# Recognizing an Acidic Surface on CheX

One face of the Helicobacter chemotaxis protein CheX posed a mixed chemical problem: leucine side chains lay among aspartates and glutamates on its helices and an adjoining loop. An antibody covering such a site had to accommodate both hydrocarbon and carboxylates, which are costly to remove from water. All structures and effects described here were computed, not measured, with outcomes judged by comparing the scores of predicted interfaces.

Target sequence: MNIFRNSFIDVVEKTICITPEESLLALKEGYISSIEILESGIVIYIVTNKDFLRLLSIKLLAEDNPDEETLEDLSKEFTNLITGRAKVLLQEKGRSFTISTPTFYHDKIMENYNNGVHFHIDDAHCSIFMRGA

Starting antibody Fv: VH: DVQLQESGPSLVKPSQTLSLTCSVTGDSITSVYWSWIRKFPGNRLEYMGYVGPTGWARYNPSLKSRISITRDTSKNQYYLDLNSVTTEDTATYYCANRPLDYWGQGTLVTVSA VL: DIVLTQSPATLSVTPGNSVSLSCRASQSINDSLHWYQQKSHESPRLLIKYASTLHSGIPSRFRGRGRGTRFRLSINSVETEDFGMYFCQQSYSSPFTFGGGTKLEIK

In silico complex, binder last:
Amino acid sequence: MNIFRNSFIDVVEKTICITPEESLLALKEGYISSIEILESGIVIYIVTNKDFLRLLSIKLLAEDNPDEETLEDLSKEFTNLITGRAKVLLQEKGRSFTISTPTFYHDKIMENYNNGVHFHIDDAHCSIFMRGA
Amino acid sequence: DVQLQESGPSLVKPSQTLSLTCSVTGDSITSVYWSWIRKFPGNRLEYMGYVGPTGWARYNPSLKSRISITRDTSKNQYYLDLNSVTTEDTATYYCANRPLDYWGQGTLVTVSA
Amino acid sequence: DIVLTQSPATLSVTPGNSVSLSCRASQSINDSLHWYQQKSHESPRLLIKYASTLHSGIPSRFRGRGRGTRFRLSINSVETEDFGMYFCQQSYSSPFTFGGGTKLEIK
């Protein structure tokens, strides 16, 4: 979990230019995407609310009012950025893993997970959950 | 500073695929999304679409069935493919970053029998 | 799609005089409106971003204002290098759209 916490902070600081605050409250529904670590079968779920994805839209796409298709793709892209950065951080420690392409979920609520870390920037919220293996 | 350069054929026959390359050099400041825009005779500009870091792309709905925007990260190149062209596709084609503050010089593509 | 309507289509001016160009959006776009200049055989050049923010390297005689649906670009004391096409562009929602342009020409 620490590698994904560090990846999140690094990615958000570089893309949004704000240091995110860690939260005790889990965001269990919203825009949910996952990536699987193929070697272990561990699945990383990232849950964002609309306010968080709007921050990403402004900073990554230069778009003020993204539609639902854009929000869905930002959820997938962000999940890919976080897991990809975590992969790089692990490679610096002499380890590697392979990640899947991202999967987006409609009508999902996070109920089955081993652990999680949660963040916010004002009303923008993001949670990272790990499940499996 | 970022520099963009379009390349490809200047003449394409109707029903063929228009294929252009955008080569990006210089320092990437903040943009990881890359756009294609075209300017028709008569000064009408149309935003065609963009491609993101993982290679997924979004297109103007007016072009959705005919357009493909792709990338080759190892070459720092971005590509436009526009299928089944007609004379209505004659335009100057530009590549740009997503915020549209860096533009290529543009390349005129004429579609003619 | 968000339609941007520019007026006038052509604006004739004697160098040294001031002008104002209009851009109207078909719906509110907050301040997500940008202005470009394009001279013959050149690519578009960003002048003003987010309605009123002067882009780096652009002379202070250019000024943008507006919010919502009504936007204006002003050029104080037009210089001969300012003649050409001016376009507005919105980044409020996809697809990005452009206005039809205003041609600024010598009187």

Residues were numbered sequentially along each chain. Each mutant was made from, and compared with, the working design, meaning the best one found up to that point.

## The helical face and the adjoining loop

The first mutant carried heavy-chain Arg58Tyr, replacing an arginine in CDR-H2 that formed a salt bridge with CheX Glu69. The substitution was predicted to destabilize the complex. Tyrosine found no lasting contact with the target, which suggested that a neutral ring suited this acidic neighborhood less well than a flexible cation.

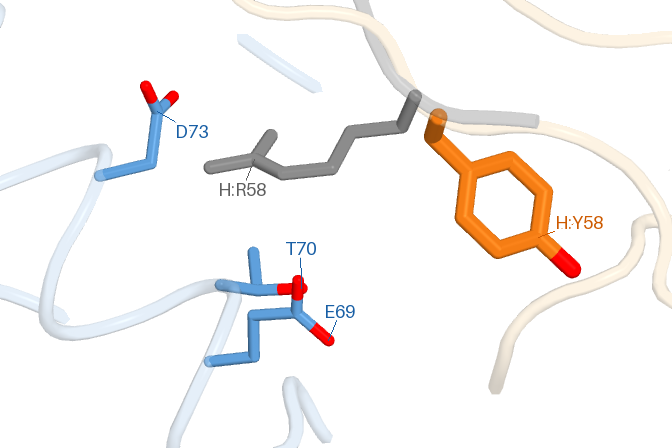
Heavy-chain Arg58Tyr beside CheX Glu69, Thr70 and Asp73, with the old side chain gray, the new one orange and target residues blue. Throughout, dashed lines are the polar contacts of just the one model drawn; the discussion ignores those that don't recur across predictions.

Heavy-chain Tyr33Arg + heavy-chain Pro53Gly + light-chain Ser91Leu came next. The tyrosine had rested against CheX Leu60 and Leu61 and the proline against CheX Glu77, while the serine shared a backbone hydrogen bond with CheX Asp64. The combination was computed to be strongly unfavorable. The antibody could not be placed reliably; a charge beside the leucines was a plausible cause, but could not be separated from the other changes.

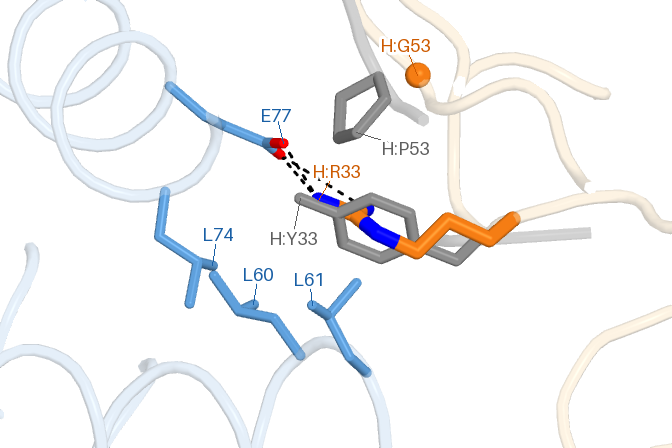
Heavy-chain Tyr33Arg + Pro53Gly near CheX Leu60, Leu61, Leu74 and Glu77.

Light-chain Tyr92Ile altered a CDR-L3 residue that lay against CheX Asp64 and Asn65 and bonded to both, backbone to backbone. By the score, this mutant was far inferior. Isoleucine kept only the backbone bond to Asn65, although heavy-chain Tyr33 gained contact with CheX Leu74. A branched aliphatic group probably could not cover the loop as the flat ring had.

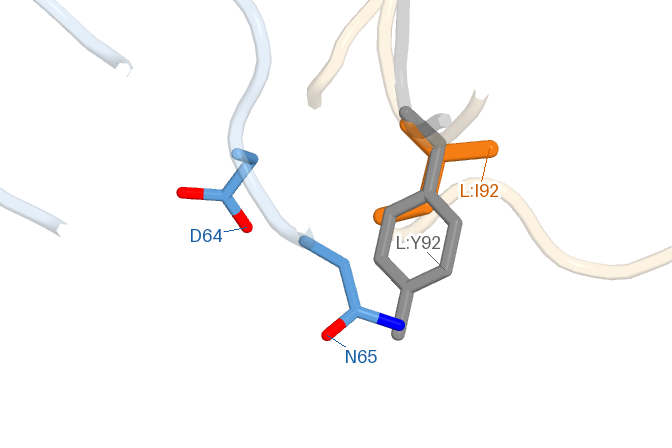
Light-chain Tyr92Ile beside CheX Asp64 and Asn65.

Another mutant combined heavy-chain Thr54Asp + heavy-chain Arg58Phe + light-chain Ser93Gly. On CheX, the threonine had hydrogen-bonded to Glu77 and touched Asn80, the arginine had paired with Glu69, and the serine had grazed Glu63 and Asn65. Severe destabilization was predicted, and no dependable binding geometry emerged. Adding a carboxylate while removing a cation may have made CDR-H2 repel the acidic helix.

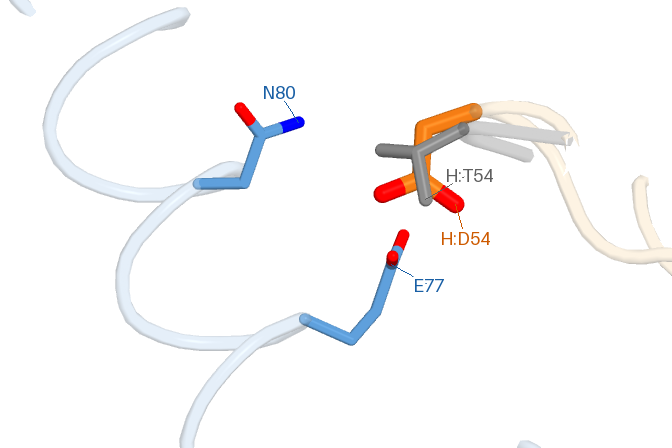
Heavy-chain Thr54Asp, overlaid on the earlier design's pose, near CheX Glu77 and Asn80.

Heavy-chain Tyr33Glu changed only the CDR-H1 ring that covered CheX Leu60 and Leu61. It was computed to be highly unfavorable, leaving the antibody's placement uncertain. Glutamate presumably sacrificed nonpolar contact while bringing negative charge toward CheX Glu77.

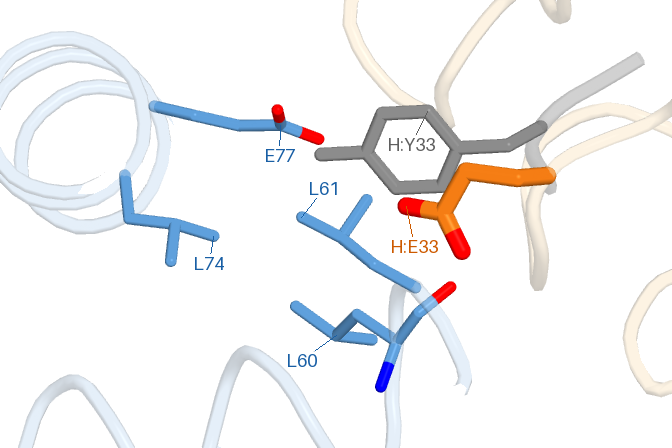
Heavy-chain Tyr33Glu among CheX Leu60, Leu61, Leu74 and Glu77.

In heavy-chain Pro53Gly + heavy-chain Arg58Tyr + light-chain Tyr92Trp, the original residues had contacted CheX at Glu77, at Glu69, and at Asp64 and Asn65, respectively. The result was inferior by the score. Glycine bonded to Glu77 through its backbone, tyrosine had no stable partner, and tryptophan touched Asp64 without the former backbone bonds. New contacts from heavy-chain Ile29 and Val32 did not compensate. Arg58Tyr, unfavorable alone, probably contributed.

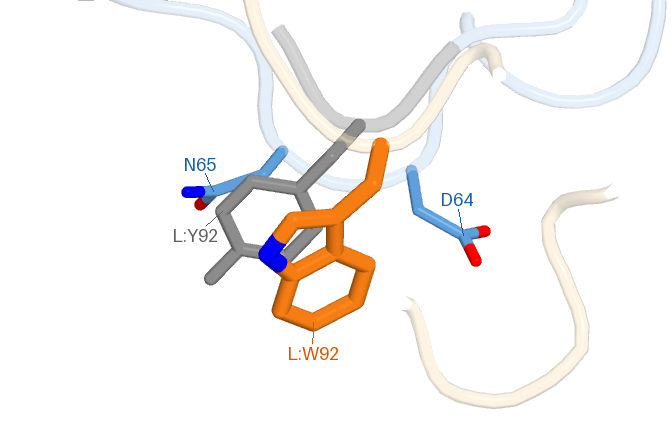
Light-chain Tyr92Trp beside CheX Asp64 and Asn65.

Heavy-chain Tyr33Lys + heavy-chain Thr54Ser + light-chain Asn30Ala replaced the ring over the CheX leucines, the threonine at CheX Glu77 and Asn80, and an asparagine at the fringe of CheX Asp64. Together they were predicted to destabilize the complex greatly. No trustworthy arrangement was obtained. Loss of the ring was the likeliest explanation, given the earlier substitutions there, although this mutant did not isolate it.

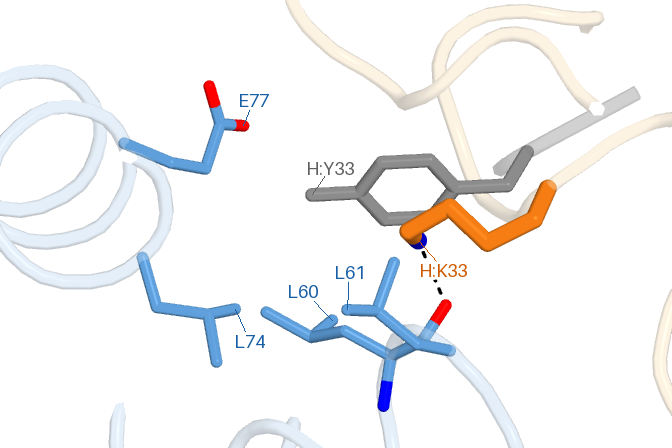
Heavy-chain Tyr33Lys among CheX Leu60, Leu61, Leu74 and Glu77.

## CDR-L3 along the target loop

With the starting antibody still the working design, light-chain Ser93Asn enlarged a residue that had only brushed CheX Glu63 and Asn65. The score was essentially unchanged. Asparagine settled against Asn65, and contacts appeared elsewhere, including a hydrogen bond from light-chain Tyr50 to the backbone of CheX Ile58. Heavy-chain Arg58 and Arg98 lost their salt bridges, however, so gains and losses may have cancelled. The substitution was not retained.

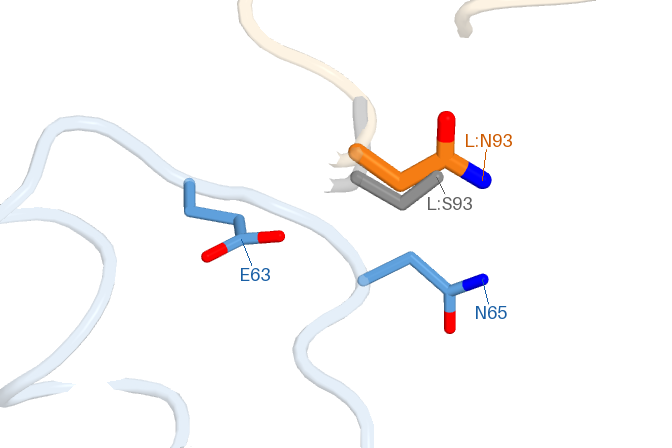
Light-chain Ser93Asn beside CheX Glu63 and Asn65.

Light-chain Ser91Gly removed the side chain from a residue whose backbone bonded to that of CheX Asp64. The change was computed to be about neutral, and serine stayed. The bond survived, as might be expected of one needing no side chain. The same heavy-chain salt bridges again disappeared, while heavy-chain Tyr33 reached CheX Leu74.

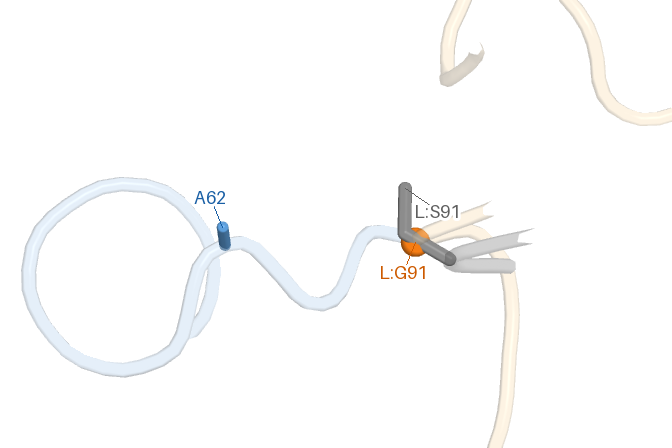
Light-chain Ser91Gly near CheX Ala62.

## Side chains facing the carboxylates

Heavy-chain Thr54Ile exchanged the threonine that hydrogen-bonded to CheX Glu77, and lay against it and Asn80, for a nonpolar residue with similar branching. It was predicted to stabilize the complex and entered the working design. Isoleucine gave up the hydrogen bond but kept both packing contacts, and heavy-chain Trp56 now met CheX Lys76 and Pro102. Broader packing apparently outweighed a polar bond that water could also supply.

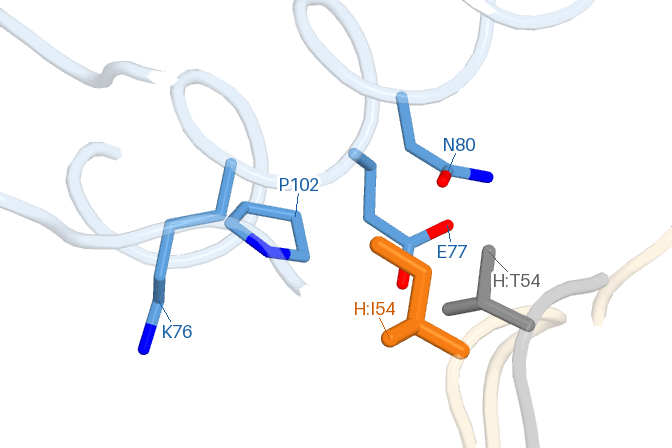
Heavy-chain Thr54Ile with CheX Lys76, Glu77, Asn80 and Pro102.

Light-chain Phe96Asn put a small amide in place of a CDR-L3 ring that leaned on CheX Glu63. This was computed to be unfavorable. Asparagine hydrogen-bonded to the glutamate, but the backbone of light-chain Ser94 lost its bond to the same residue. The ring may have helped hold Glu63 in position.

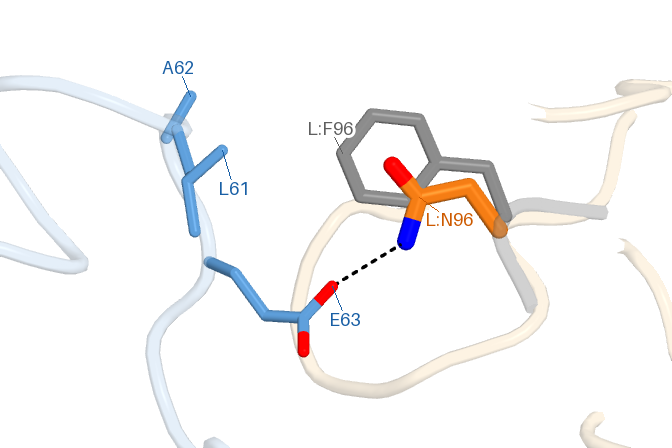
Light-chain Phe96Asn near CheX Leu61, Ala62 and Glu63.

Heavy-chain Arg58Lys replaced an arginine that, in the current working design, formed salt bridges with CheX Asp67 and Glu69 and a hydrogen bond with CheX Thr70. The mutant was superior by the score and was carried forward. Lysine kept the links to Asp67 and Thr70. Elsewhere, heavy-chain Tyr33 gained a hydrogen bond to CheX Asp73, while heavy-chain Trp56 lost its recent contacts and heavy-chain Arg98 its salt bridge. Retaining the charge probably distinguished lysine from tyrosine, but the contacts did not clearly explain its advantage over arginine.

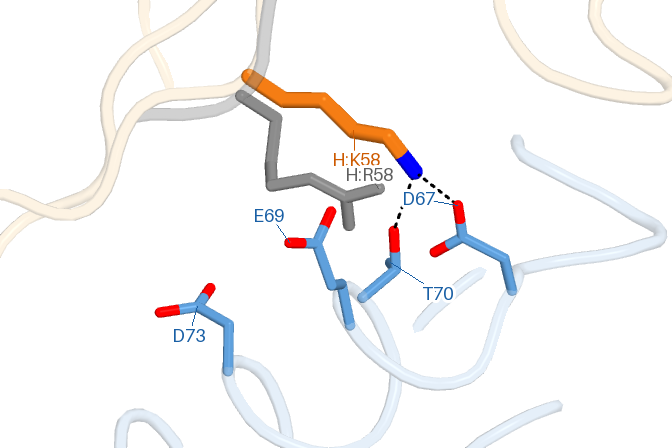
Heavy-chain Arg58Lys with CheX Asp67, Glu69, Thr70 and Asp73.

Light-chain Asn30Ser shortened a CDR-L1 residue that by now hydrogen-bonded to CheX Asp64. Predicted stability hardly moved, and asparagine was kept. Serine only skimmed the aspartate, and heavy-chain Pro99 drew away from CheX Ala62, suggesting that neither interaction mattered much.

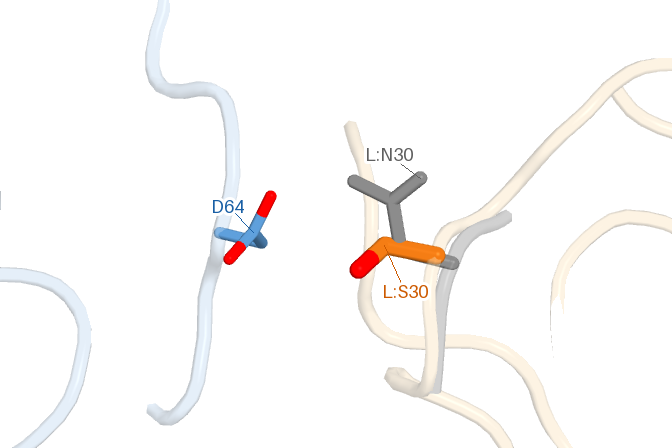
Light-chain Asn30Ser beside CheX Asp64.

## Heavy-chain loops over the helices

The heavy-chain mutant Ile29Gln + Tyr33Trp + Gly52Gln spanned CDR-H1 and CDR-H2. On CheX, the isoleucine had touched Lys14, the tyrosine had covered Leu60, Leu61 and Glu77 while bonding to Asp73, and the glycine had scarcely reached Glu77. It proved far inferior by the score. Tryptophan preserved the packing and heavy-chain Gln52 took over the bond to Asp73, but heavy-chain Gln29 lacked a consistent partner, and heavy-chain Ile54 and Trp56 lost contacts. Added bulk may have displaced CDR-H2, though no single substitution could be blamed.

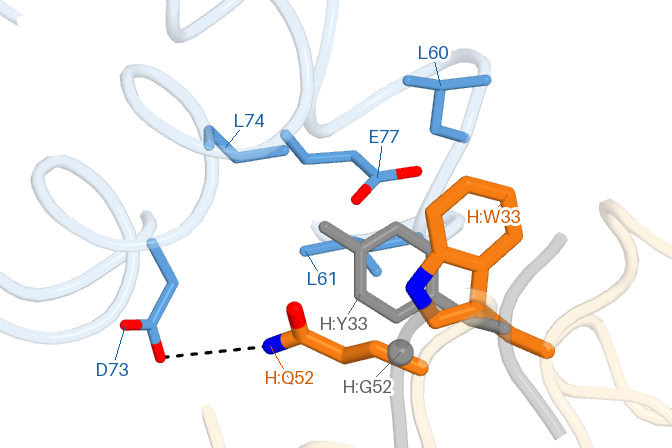
Heavy-chain Tyr33Trp + Gly52Gln with CheX Leu60, Leu61, Asp73, Leu74 and Glu77.

The heavy-chain mutant Val32Thr + Trp56Leu + Pro99Ser altered each CDR of that chain. On CheX, the valine had grazed Leu60, the tryptophan had lain across Glu69, Thr70 and Asp73, and the proline had met Ala62. The set was computed to be favorable and was adopted. Leucine rested against CheX Asp73 and Lys76, while threonine and serine made only marginal contact. Heavy-chain Lys58 reached CheX Glu69 and heavy-chain Arg98 regained its bridge to CheX Glu63, although heavy-chain Tyr33 and light-chain Asn30 lost their hydrogen bonds. The smaller leucine perhaps fitted the helix better, but the credit belonged to the set.

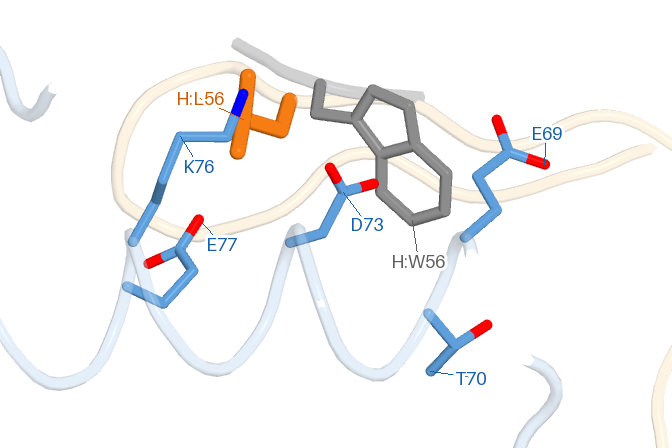
Heavy-chain Trp56Leu with CheX Glu69, Thr70, Asp73, Lys76 and Glu77.

## The interface as a whole

The best design carried heavy-chain Val32Thr + Thr54Ile + Trp56Leu + Arg58Lys + Pro99Ser with an unchanged light chain. It was far superior to the start by the score, and its interface was predicted with confidence.

Final sequence: VH: DVQLQESGPSLVKPSQTLSLTCSVTGDSITSTYWSWIRKFPGNRLEYMGYVGPIGLAKYNPSLKSRISITRDTSKNQYYLDLNSVTTEDTATYYCANRSLDYWGQGTLVTVSA VL: DIVLTQSPATLSVTPGNSVSLSCRASQSINDSLHWYQQKSHESPRLLIKYASTLHSGIPSRFRGRGRGTRFRLSINSVETEDFGMYFCQQSYSSPFTFGGGTKLEIK

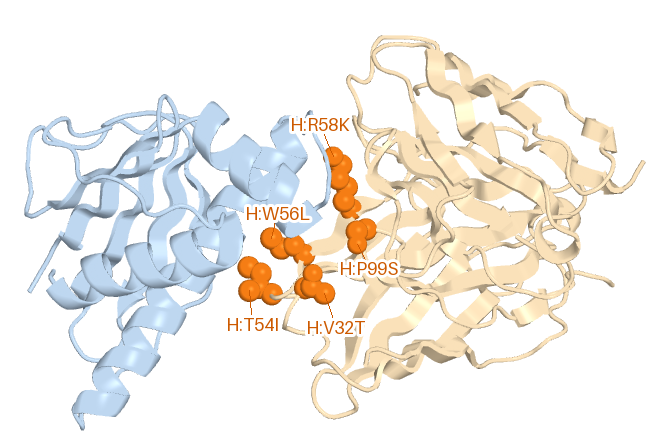
The final complex, with CheX pale blue, the antibody pale orange and side chains that differ from the start as orange spheres.

On the heavy chain, the predictions favored Tyr33 over CheX Leu60 and Leu61, accompanied by heavy-chain Tyr50 and Arg98, neither of which was varied. They preferred nonpolar isoleucine at position 54, against CheX Glu77 and Asn80, and a cation at position 58, best as lysine, near CheX Asp67 and Glu69. Leucine at position 56 was supported only in combination.

On the light chain, they favored aromatic Tyr92 and Phe96 against the acidic CheX loop, with backbone hydrogen bonds from CDR-L3 intact. Light-chain positions 30, 91 and 93 tolerated the modest changes tested singly. The predictions argued against charge at heavy-chain position 33, a ring at heavy-chain position 58 and, less certainly, an acid or extra bulk in CDR-H2 near CheX Glu77. Even on this acidic surface, they favored keeping close nonpolar packing over trading it for a side-chain hydrogen bond.